The target is a bacteriophage protein from the Acinetobacter calcoaceticus/baumannii complex: MLVFGYIETLDVIDSNGDKSQLEKCRIDSNEAVYTQGDLEGIHIGNMLIRTYSDGFTERFKIIGISGPTLIPGVKKIEVVEV

The starting antibody Fv, numbered sequentially along each chain, is the first reference: VH: EVQLVESGAEVKKPGSSVKVSCKASGDTFSTRLTSWVRQAPGQGLEWMGGIIPILGTPNYAQKFQGRVTITADESTSTAYMELSSLRSEDTAVYYCARKERQRTGGSSYINAMIVWGQGTTVTVSS VL: QSALTQPASVSGSLGQSVTISCTGSSSNIGAYGAVSWYQQHPGKAPNLMIYDSPRLSGVSNRFSGSKSGNTASLTISGLQAEDEADYYCSSLASLVTYVFGGGTKLTVL

Computed backbone of the complex, before any changes:
């Protein structure tokens, strides 16, 4: 159970295939990613990749980036799982 | 409960095109991947391509790039696969399939499933 | 030729275990780590048995998946007559495309 914080780092694949990372993520559903990380260079259509400790991966495509949440510094990224 | 219903069997001549439909029930059509998979008689499964309707852009296996067009109509919850320049080796059963996953609390999953259409037989003969 | 290689056939006796291999490359199984297994009885659509092995089992604990390097394996324990079918592995071929193995016919003796 995630009790605290925004501790996951996701890989980001942009539209050109270039790789980067998005830090300080929290994933409670397959419809949104919440983050305190810096969204510079991250856009609709980019892919987010979550890798578990055993190597299992989940892949998400960004369909929206919402404005501020009720929690200061936290942004909502709307996704679909691919 | 998701169900996928495909259009009826087709008999086609070489050089023509076929368009198979896949109508989905339920309310998740827009956000789920619909794939097209074919199986020639006595042969294995081939993934052809797929679409997530809200994303709009389909993805195709390299083998079918240039001959296959996959589209979605959200108003009817129907996906389509059109294969052009038909040849006798395109004789196959064409399936649509939908990936479904559910997540509960944290990072755990309850279920993963694939729902399949009943298959559409396409016969290409002179 | 499929990019994922499976044996054409395997056999086992009732109550025994059998293992079906699926060998890919660094551009599919080795790159993405996720392998699913499907069962297909004659005249029917395929059915998902294992999703993204080794992490997620789909149907029953008699079916288990594992992976080492570029090779995935499906193990079926306690073989039953209804397990006689064709079995296909699948993997991502890119971030958004998939590929199936050539299939393995399981005969239950």
């Amino acid at each position: 159970m995630l009790v605290f914080g925004y501790i996951e780092t996701l890989d980001v694949i942009d539209s050109n295939g270039d790789k980067s990372q998005l830090e300080k993520c929290r994933i409670d559903s397959n419809e949104a990613v919440y983050t305190q990380g810096d969204l510079e260079g991250i856009h609709i259509g980019n892919m987010l990749i979550r890798t578990y400790s055993d190597g299992f991966t989940e892949r998400f495509k960004i369909i929206g980036i919402s404005g501020p949440t009720l929690i200061p510094g936290v942004k909502k990224i709307e996704v679909v799982e691919v | 409960e998701v169900q996928l219903v495909e259009s009826g069997a087709e008999v086609k001549k070489p050089g023509s095109s076929v368009k198979v439909s896949c109508k989905a029930s339920g309310d998740t059509f827009s956000t789920r991947l619909t794939s097209w998979v074919r199986q020639a008689p006595g042969q294995g499964l081939e993934w052809m391509g797929g679409i997530i309707p809200i994303l709009g852009t389909p993805n195709y296996a390299q083998k079918f790039q240039g001959r296959v067009t996959i589209t979605a109509d959200e108003s009817t919850s129907t996906a389509y696969m059109e294969l052009s320049s038909l040849r006798s080796e395109d004789t196959a059963v064409y399936y649509c399939a939908r990936k479904e996953r559910q997540r509960t609390g944290g990072s755990s999953y309850i279920n993963a499933m694939i729902v399949w259409g009943q298959g559409t037989t396409v016969t290409v003969s002179s | 030729q499929s990019a994922l290689t499976q044996p054409a056939s395997v056999s086992g006796s009732l109550g025994q275990s059998v293992t079906i291999s699926c060998t890919g490359s660094s551009s599919n199984i080795g790159a993405y780590g996720a392998v699913s297994w499907y069962q297909q009885h004659p005249g029917k659509a395929p059915n998902l048995m294992i999703y993204d092995s080794p992490r997620l089992s789909g149907v029953s604990n008699r079916f288990s998946g594992s992976k080492s390097g570029n090779t995935a394996s499906l193990t079926i324990s306690g073989l039953q007559a209804e397990d006689e079918a064709d079995y296909y592995c699948s993997s991502l071929a890119s971030l958004v495309t998939y590929v199936f193995g050539g299939g393995t016919k399981l005969t239950v003796l």

All structures and binding outcomes here are computed predictions, not assay measurements.

Which direction does the predicted affinity move with VL R55K?

Result: Sharply downward. VL Arg55, in CDR-L2, has no stable contact with the target, yet the lysine variant cannot be docked reliably. The charge is preserved, and the contacts do not explain the loss. The reference stays.

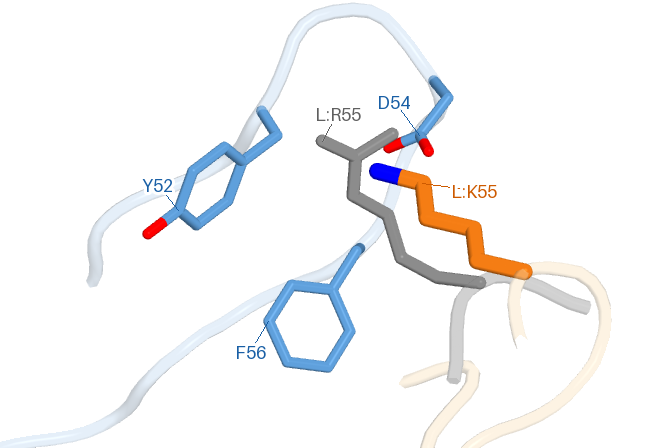
VL R55K overlaid on the reference pose near target Tyr52, Asp54 and Phe56, with the old side chain gray, the new one orange and target residues blue. Throughout, dashed lines are the polar contacts of just the one model drawn; the description keeps to bonds found in a majority of the models.

Can the variant with VH I54Q and VL Y98L out-bind the reference?

Result: No, it is predicted to fall far short. In the reference, VH Ile54 in CDR-H2 grazes target Ile63 and Val80, and VL Tyr98 in CDR-L3 hydrogen-bonds to target Arg59. The variant has no dependable pose. Glutamine brings polarity to a hydrophobic patch and leucine lacks the hydroxyl, so either could be responsible. Neither is kept.

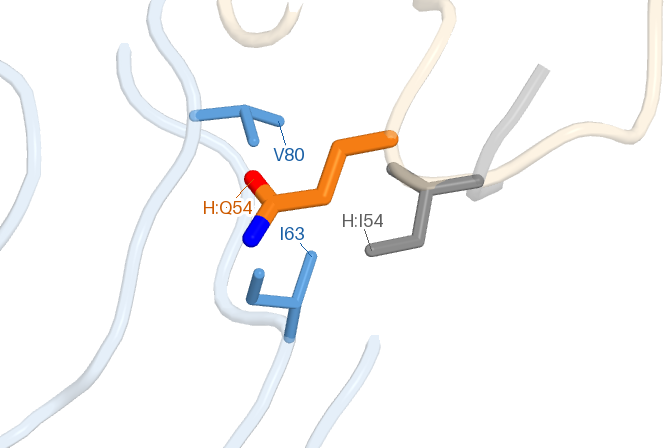
VH I54Q beside target Ile63 and Val80.

How do VL Y32W and VL R55Y together alter binding?

Result: They severely erode predicted binding. VL Tyr32 in CDR-L1 only brushes target Thr57, and VL Arg55 has no regular partner. These sparse contacts do not explain why the variant's placement becomes uncertain. Both changes are dropped.

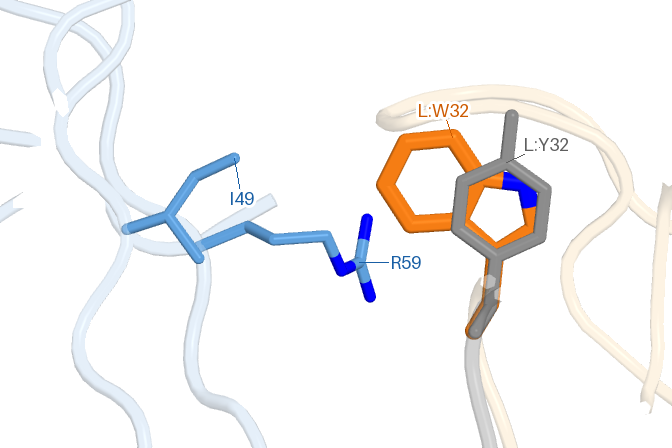
VL Y32W overlaid on the reference pose near target Ile49 and Arg59.

What impact do VL Y32F and VL L95A have on binding strength?

Result: Modelled strength is essentially unaffected. VL Leu95 in CDR-L3 lies against target Met47, Ile49 and Arg59, whereas alanine makes only glancing contacts. VL Phe32 now meets target Ile13, Met47 and Ile49, perhaps compensating. The pose also shifts, trading VH contacts with target Val80 and Val82 for Lys61 and Ile63. The reference stays.

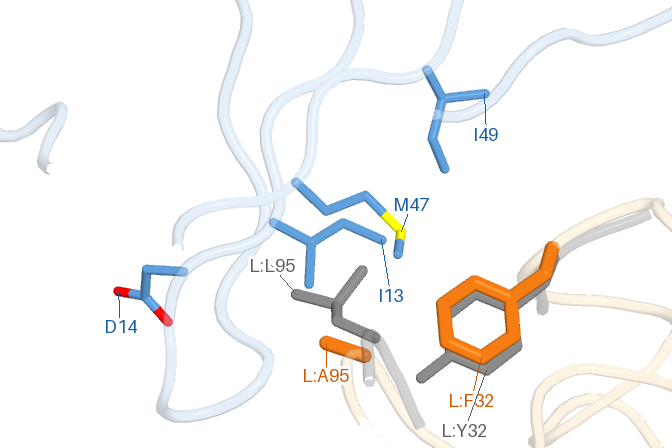
VL Y32F and L95A in the new pose, with target Ile13, Asp14, Met47 and Ile49.

Which word describes the binding consequence of VH T31R?

Result: Improvement, according to the prediction. VH Thr31 in CDR-H1 rests on target Val80. Arginine instead lies against target Glu31 and hydrogen-bonds to the Val79 backbone, suggesting that a long hydrogen-bond donor suits this spot. VH Asn111 also gains contact with target Glu81. This variant becomes the reference.

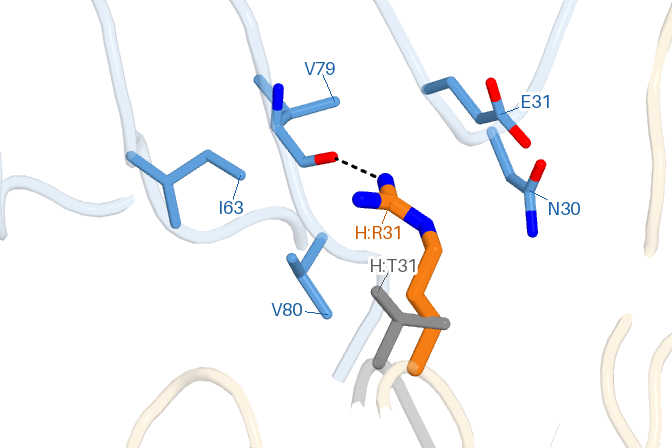
VH T31R with target Glu31, Val79 and Val80.

Which way does affinity move with VH I110S and VH N111Y?

Result: Predicted affinity moves steeply downward. In CDR-H3, VH Ile110 has no lasting target contact, while VH Asn111 touches and hydrogen-bonds to target Glu81. The variant yields no reliable pose. A bulky ring may fit poorly at that polar contact, but the two effects cannot be separated. Neither change is kept.

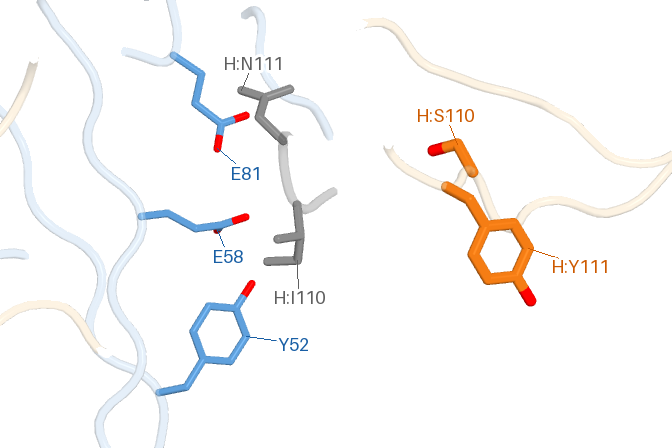
VH I110S and N111Y overlaid on the reference pose near target Tyr52, Glu58 and Glu81.

Can the variant with VH S108Y and VL L92K out-bind the reference?

Result: No, its computed binding is far weaker. In CDR-H3, VH Tyr108 reaches target Tyr52, which serine does not. In CDR-L3, however, VL Leu92 packing against target Arg59 gives way to a lysine near that positive charge, and VL Leu95 loses target Met47 and Ile49. Repulsion plausibly outweighs the new contact, though neither change is tested alone. Both are dropped.

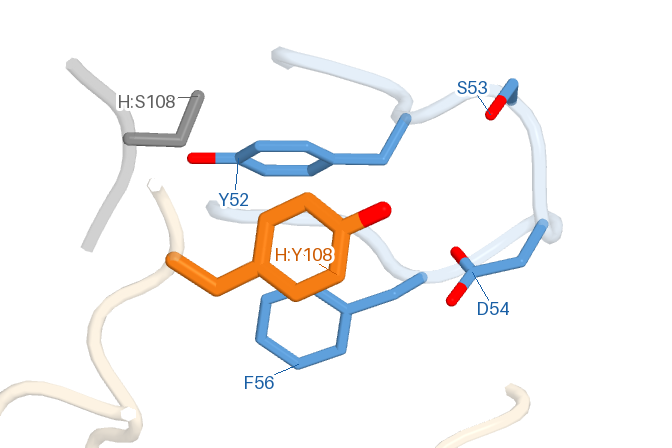
VH S108Y with target Tyr52, Asp54 and Phe56.

Briefly, how does VL P54L alter binding?

Result: It leaves predicted binding about as it is. Neither proline nor leucine at this CDR-L2 position engages the target consistently. Elsewhere, VL Leu95 trades packing on target Ile49 and Arg59 for Ile13, and VH Asn111 loses its packing on target Glu81. The reference stays.

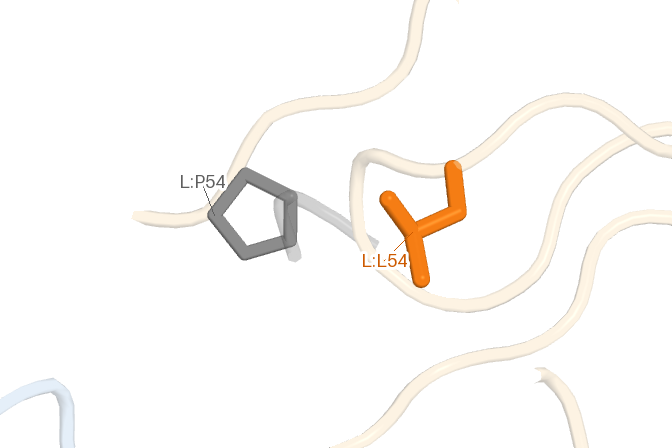
VL P54L, with no target residue near enough to draw.

What is the impact of VH K99Y on binding strength?

Result: Expected strength decreases greatly. VH Lys99 in CDR-H3 hydrogen-bonds to the backbone of target Val82, despite sitting near the like charge of target Arg59. Tyrosine removes that charge but leaves no trustworthy pose, so the hydrogen bond or lysine's slender shape may matter more than the repulsion. Lysine is retained.

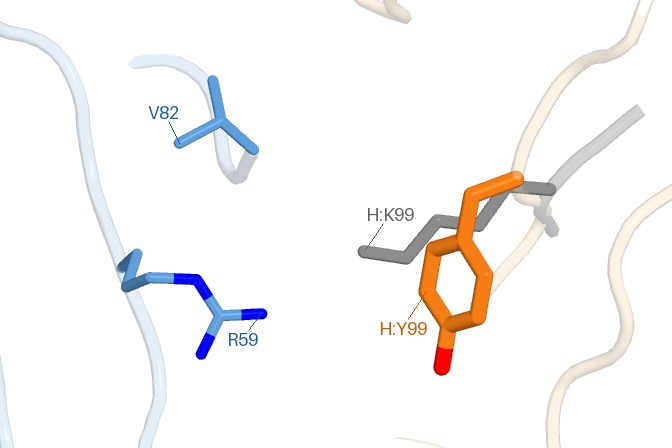
VH K99Y with target Arg59 and Val82.

What is the binding consequence of VH L55K?

Result: Decline, and the predicted drop is large. VH Leu55 in CDR-H2 nestles against target Lys61 and Val80, while the variant cannot be placed with confidence. Lysine probably both weakens hydrophobic packing and repels target Lys61. Leucine stays.

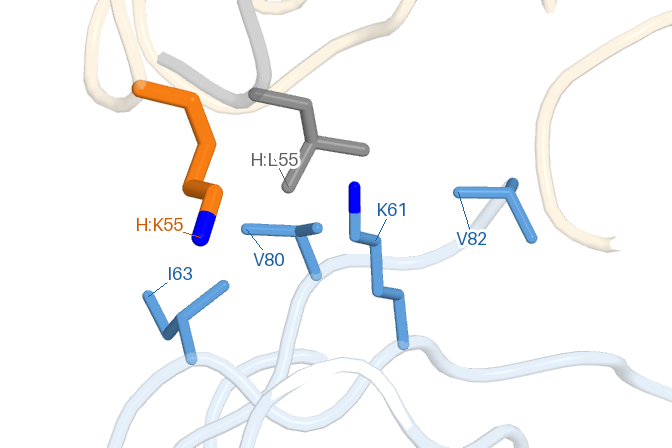
VH L55K with target Lys61, Ile63, Val80 and Val82.

Which direction does affinity move with VH S108R?

Result: Strongly upward in the prediction. VH Ser108 has no consistent partner, but arginine lies against target Tyr52 and Phe56 and forms a salt bridge with Asp54. Its long chain and flat, positive tip appear well matched to aromatic rings beside an acid. VH Ile110 also gains target Phe56, and VH Asn111 bonds to the target Val82 backbone, although VL Leu95 loses some packing. This variant becomes the reference.

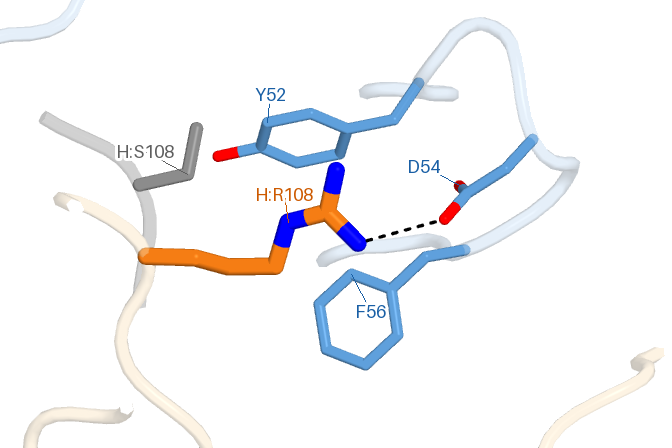
VH S108R with target Tyr52, Asp54 and Phe56.

Can the VL L95S variant out-bind the reference?

Result: No, it is predicted to fall short. Serine preserves the backbone hydrogen bond to target Arg59 but gives up leucine's packing against target Ile13 and Met47. The bond from VL Tyr98 to target Arg59 also disappears. A small polar residue seems to leave this hydrophobic patch poorly covered. Leucine stays.

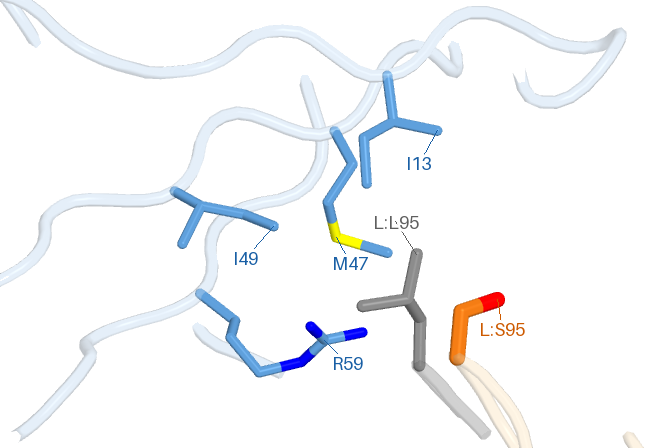
VL L95S with target Ile13, Met47, Ile49 and Arg59.

In short, how do VL P54Y and VL V96E alter binding?

Result: They boost predicted binding. VL Tyr54 reaches target Phe56, which proline does not. In CDR-L3, VL Val96 only skims target Met47, whereas glutamate packs against it and forms a salt bridge with target Lys61. Aromatic packing and charge pairing may both contribute, and both changes enter the new reference.

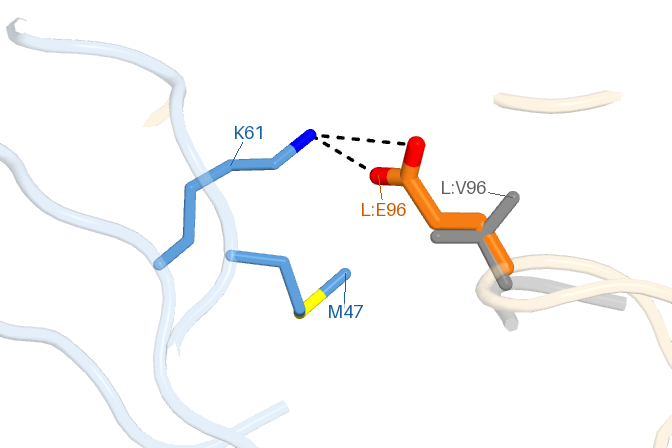
VL V96E with target Met47 and Lys61.

What impact does VH N111R have on binding strength?

Result: Computed strength decreases sharply. VH Asn111 touches target Glu81 and bonds to the Val82 backbone. Arginine exchanges that bond for salt bridges with target Glu58 and Glu81. Despite some new packing elsewhere, VH Ile110 and VL Tyr54 lose target Phe56, and VL Tyr98 loses its bond to target Arg59. The larger side chain may unsettle the surrounding interface. Asparagine is retained.

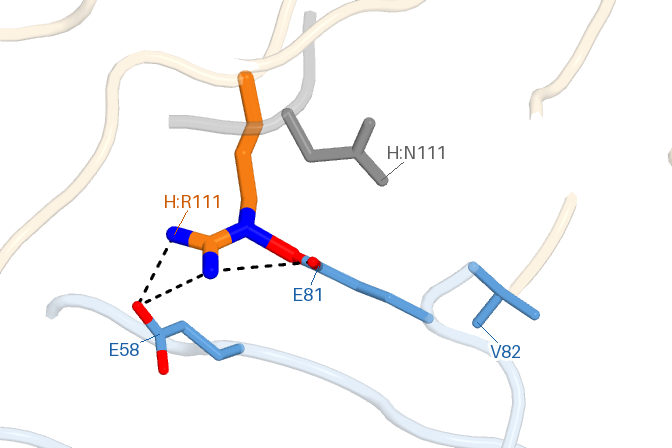
VH N111R with target Glu58, Glu81 and Val82.

Which word sums up the binding consequence of VL Y54F?

Result: None, as predicted binding is about the same. Both rings rest against target Phe56, suggesting that the hydroxyl adds little. The reference keeps tyrosine.

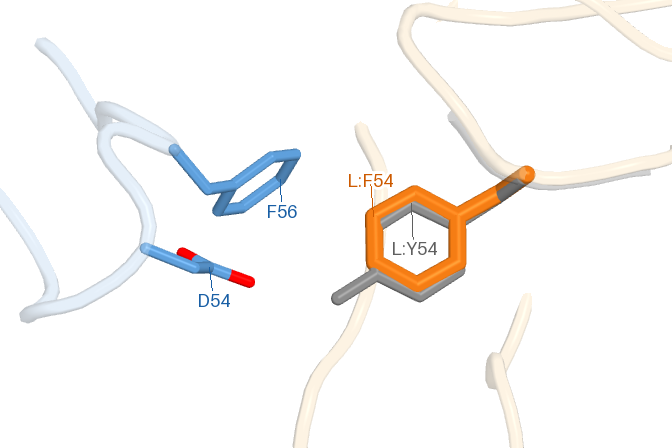
VL Y54F with target Asp54 and Phe56.

Which way does affinity move with VL Y51E and VL E96Y?

Result: Downward, as modelled. Framework residue VL Tyr51 presses against target Phe56, which glutamate hardly reaches. VL Tyr96 keeps the contact with target Met47 but loses the salt bridge to Lys61. VH Ile110 also loses target Phe56 as VL Ala34 gains it, and the contacts of VH Asn111 rearrange. Either change could explain the decline, and neither is kept.

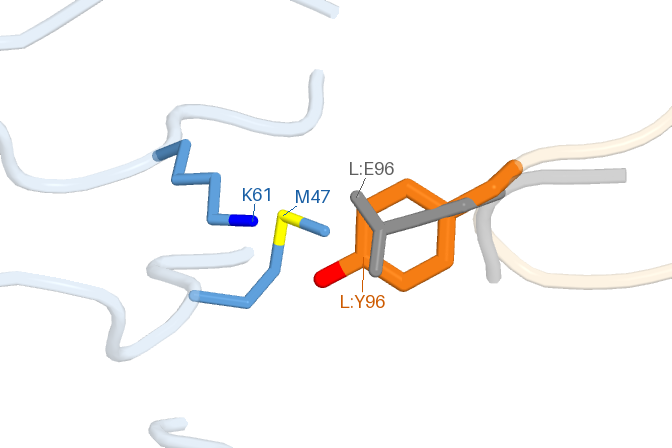
VL E96Y with target Met47 and Lys61.

Can the VH R108W variant out-bind the reference?

Result: No, its predicted binding falls short. Tryptophan still lies against target Tyr52 and Phe56 but cannot form arginine's salt bridge with Asp54. A new hydrogen bond from VL Tyr54 to target Asp54 apparently does not make up for the missing charge. Arginine stays.

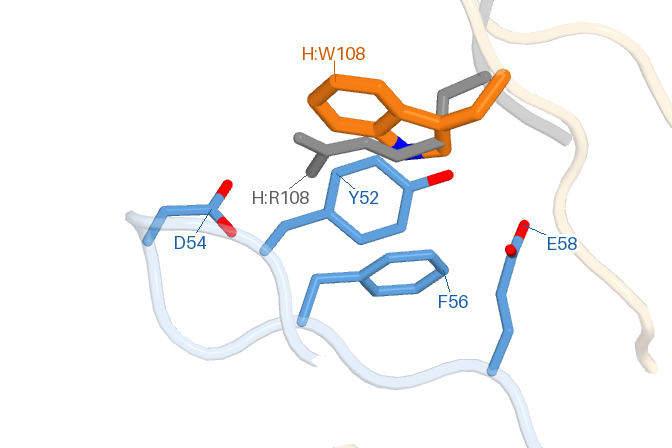
VH R108W with target Tyr52, Asp54, Phe56 and Glu58.

The best design overall carries VH T31R, VH S108R, VL P54Y and VL V96E, and is predicted to bind far better than the start: VH: EVQLVESGAEVKKPGSSVKVSCKASGDTFSRRLTSWVRQAPGQGLEWMGGIIPILGTPNYAQKFQGRVTITADESTSTAYMELSSLRSEDTAVYYCARKERQRTGGSRYINAMIVWGQGTTVTVSS VL: QSALTQPASVSGSLGQSVTISCTGSSSNIGAYGAVSWYQQHPGKAPNLMIYDSYRLSGVSNRFSGSKSGNTASLTISGLQAEDEADYYCSSLASLETYVFGGGTKLTVL

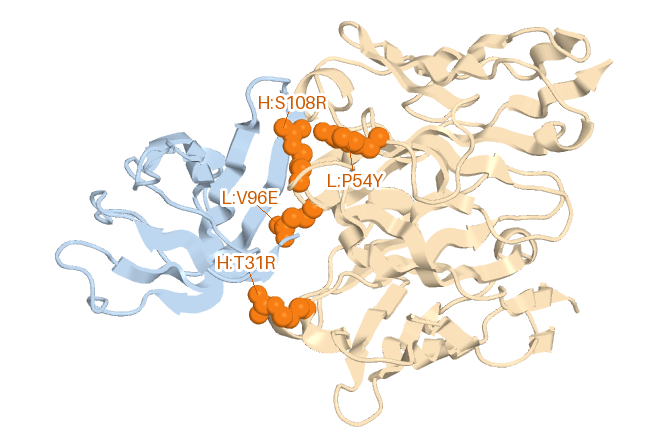
The final complex, with the target pale blue, the binder pale orange and side chains that differ from the start as orange spheres.

Against this target, the predictions favor arginine at VH 108, where it combines packing on target Tyr52 and Phe56 with a salt bridge to Asp54. VH Ile110, VL Tyr51 and either tyrosine or phenylalanine at VL 54 add cover over target Phe56. They also favor arginine at VH 31, reaching the target Val79 backbone, and probably an acid at VL 96 facing target Lys61, though that change is never tested alone.

Hydrophobic side chains are preferred at VH 55, against target Val80, and at VL 95, by target Ile13 and Met47. VL Leu92 and Tyr98 appear worth preserving around target Arg59, as do VH Lys99, the compact, polar VH Asn111 and, for unclear reasons, VL Arg55. The predictions argue against adding positive charge beside target Arg59 or Lys61, uncovering hydrophobic patches, or placing a large residue at VH 111, even one that gains salt bridges.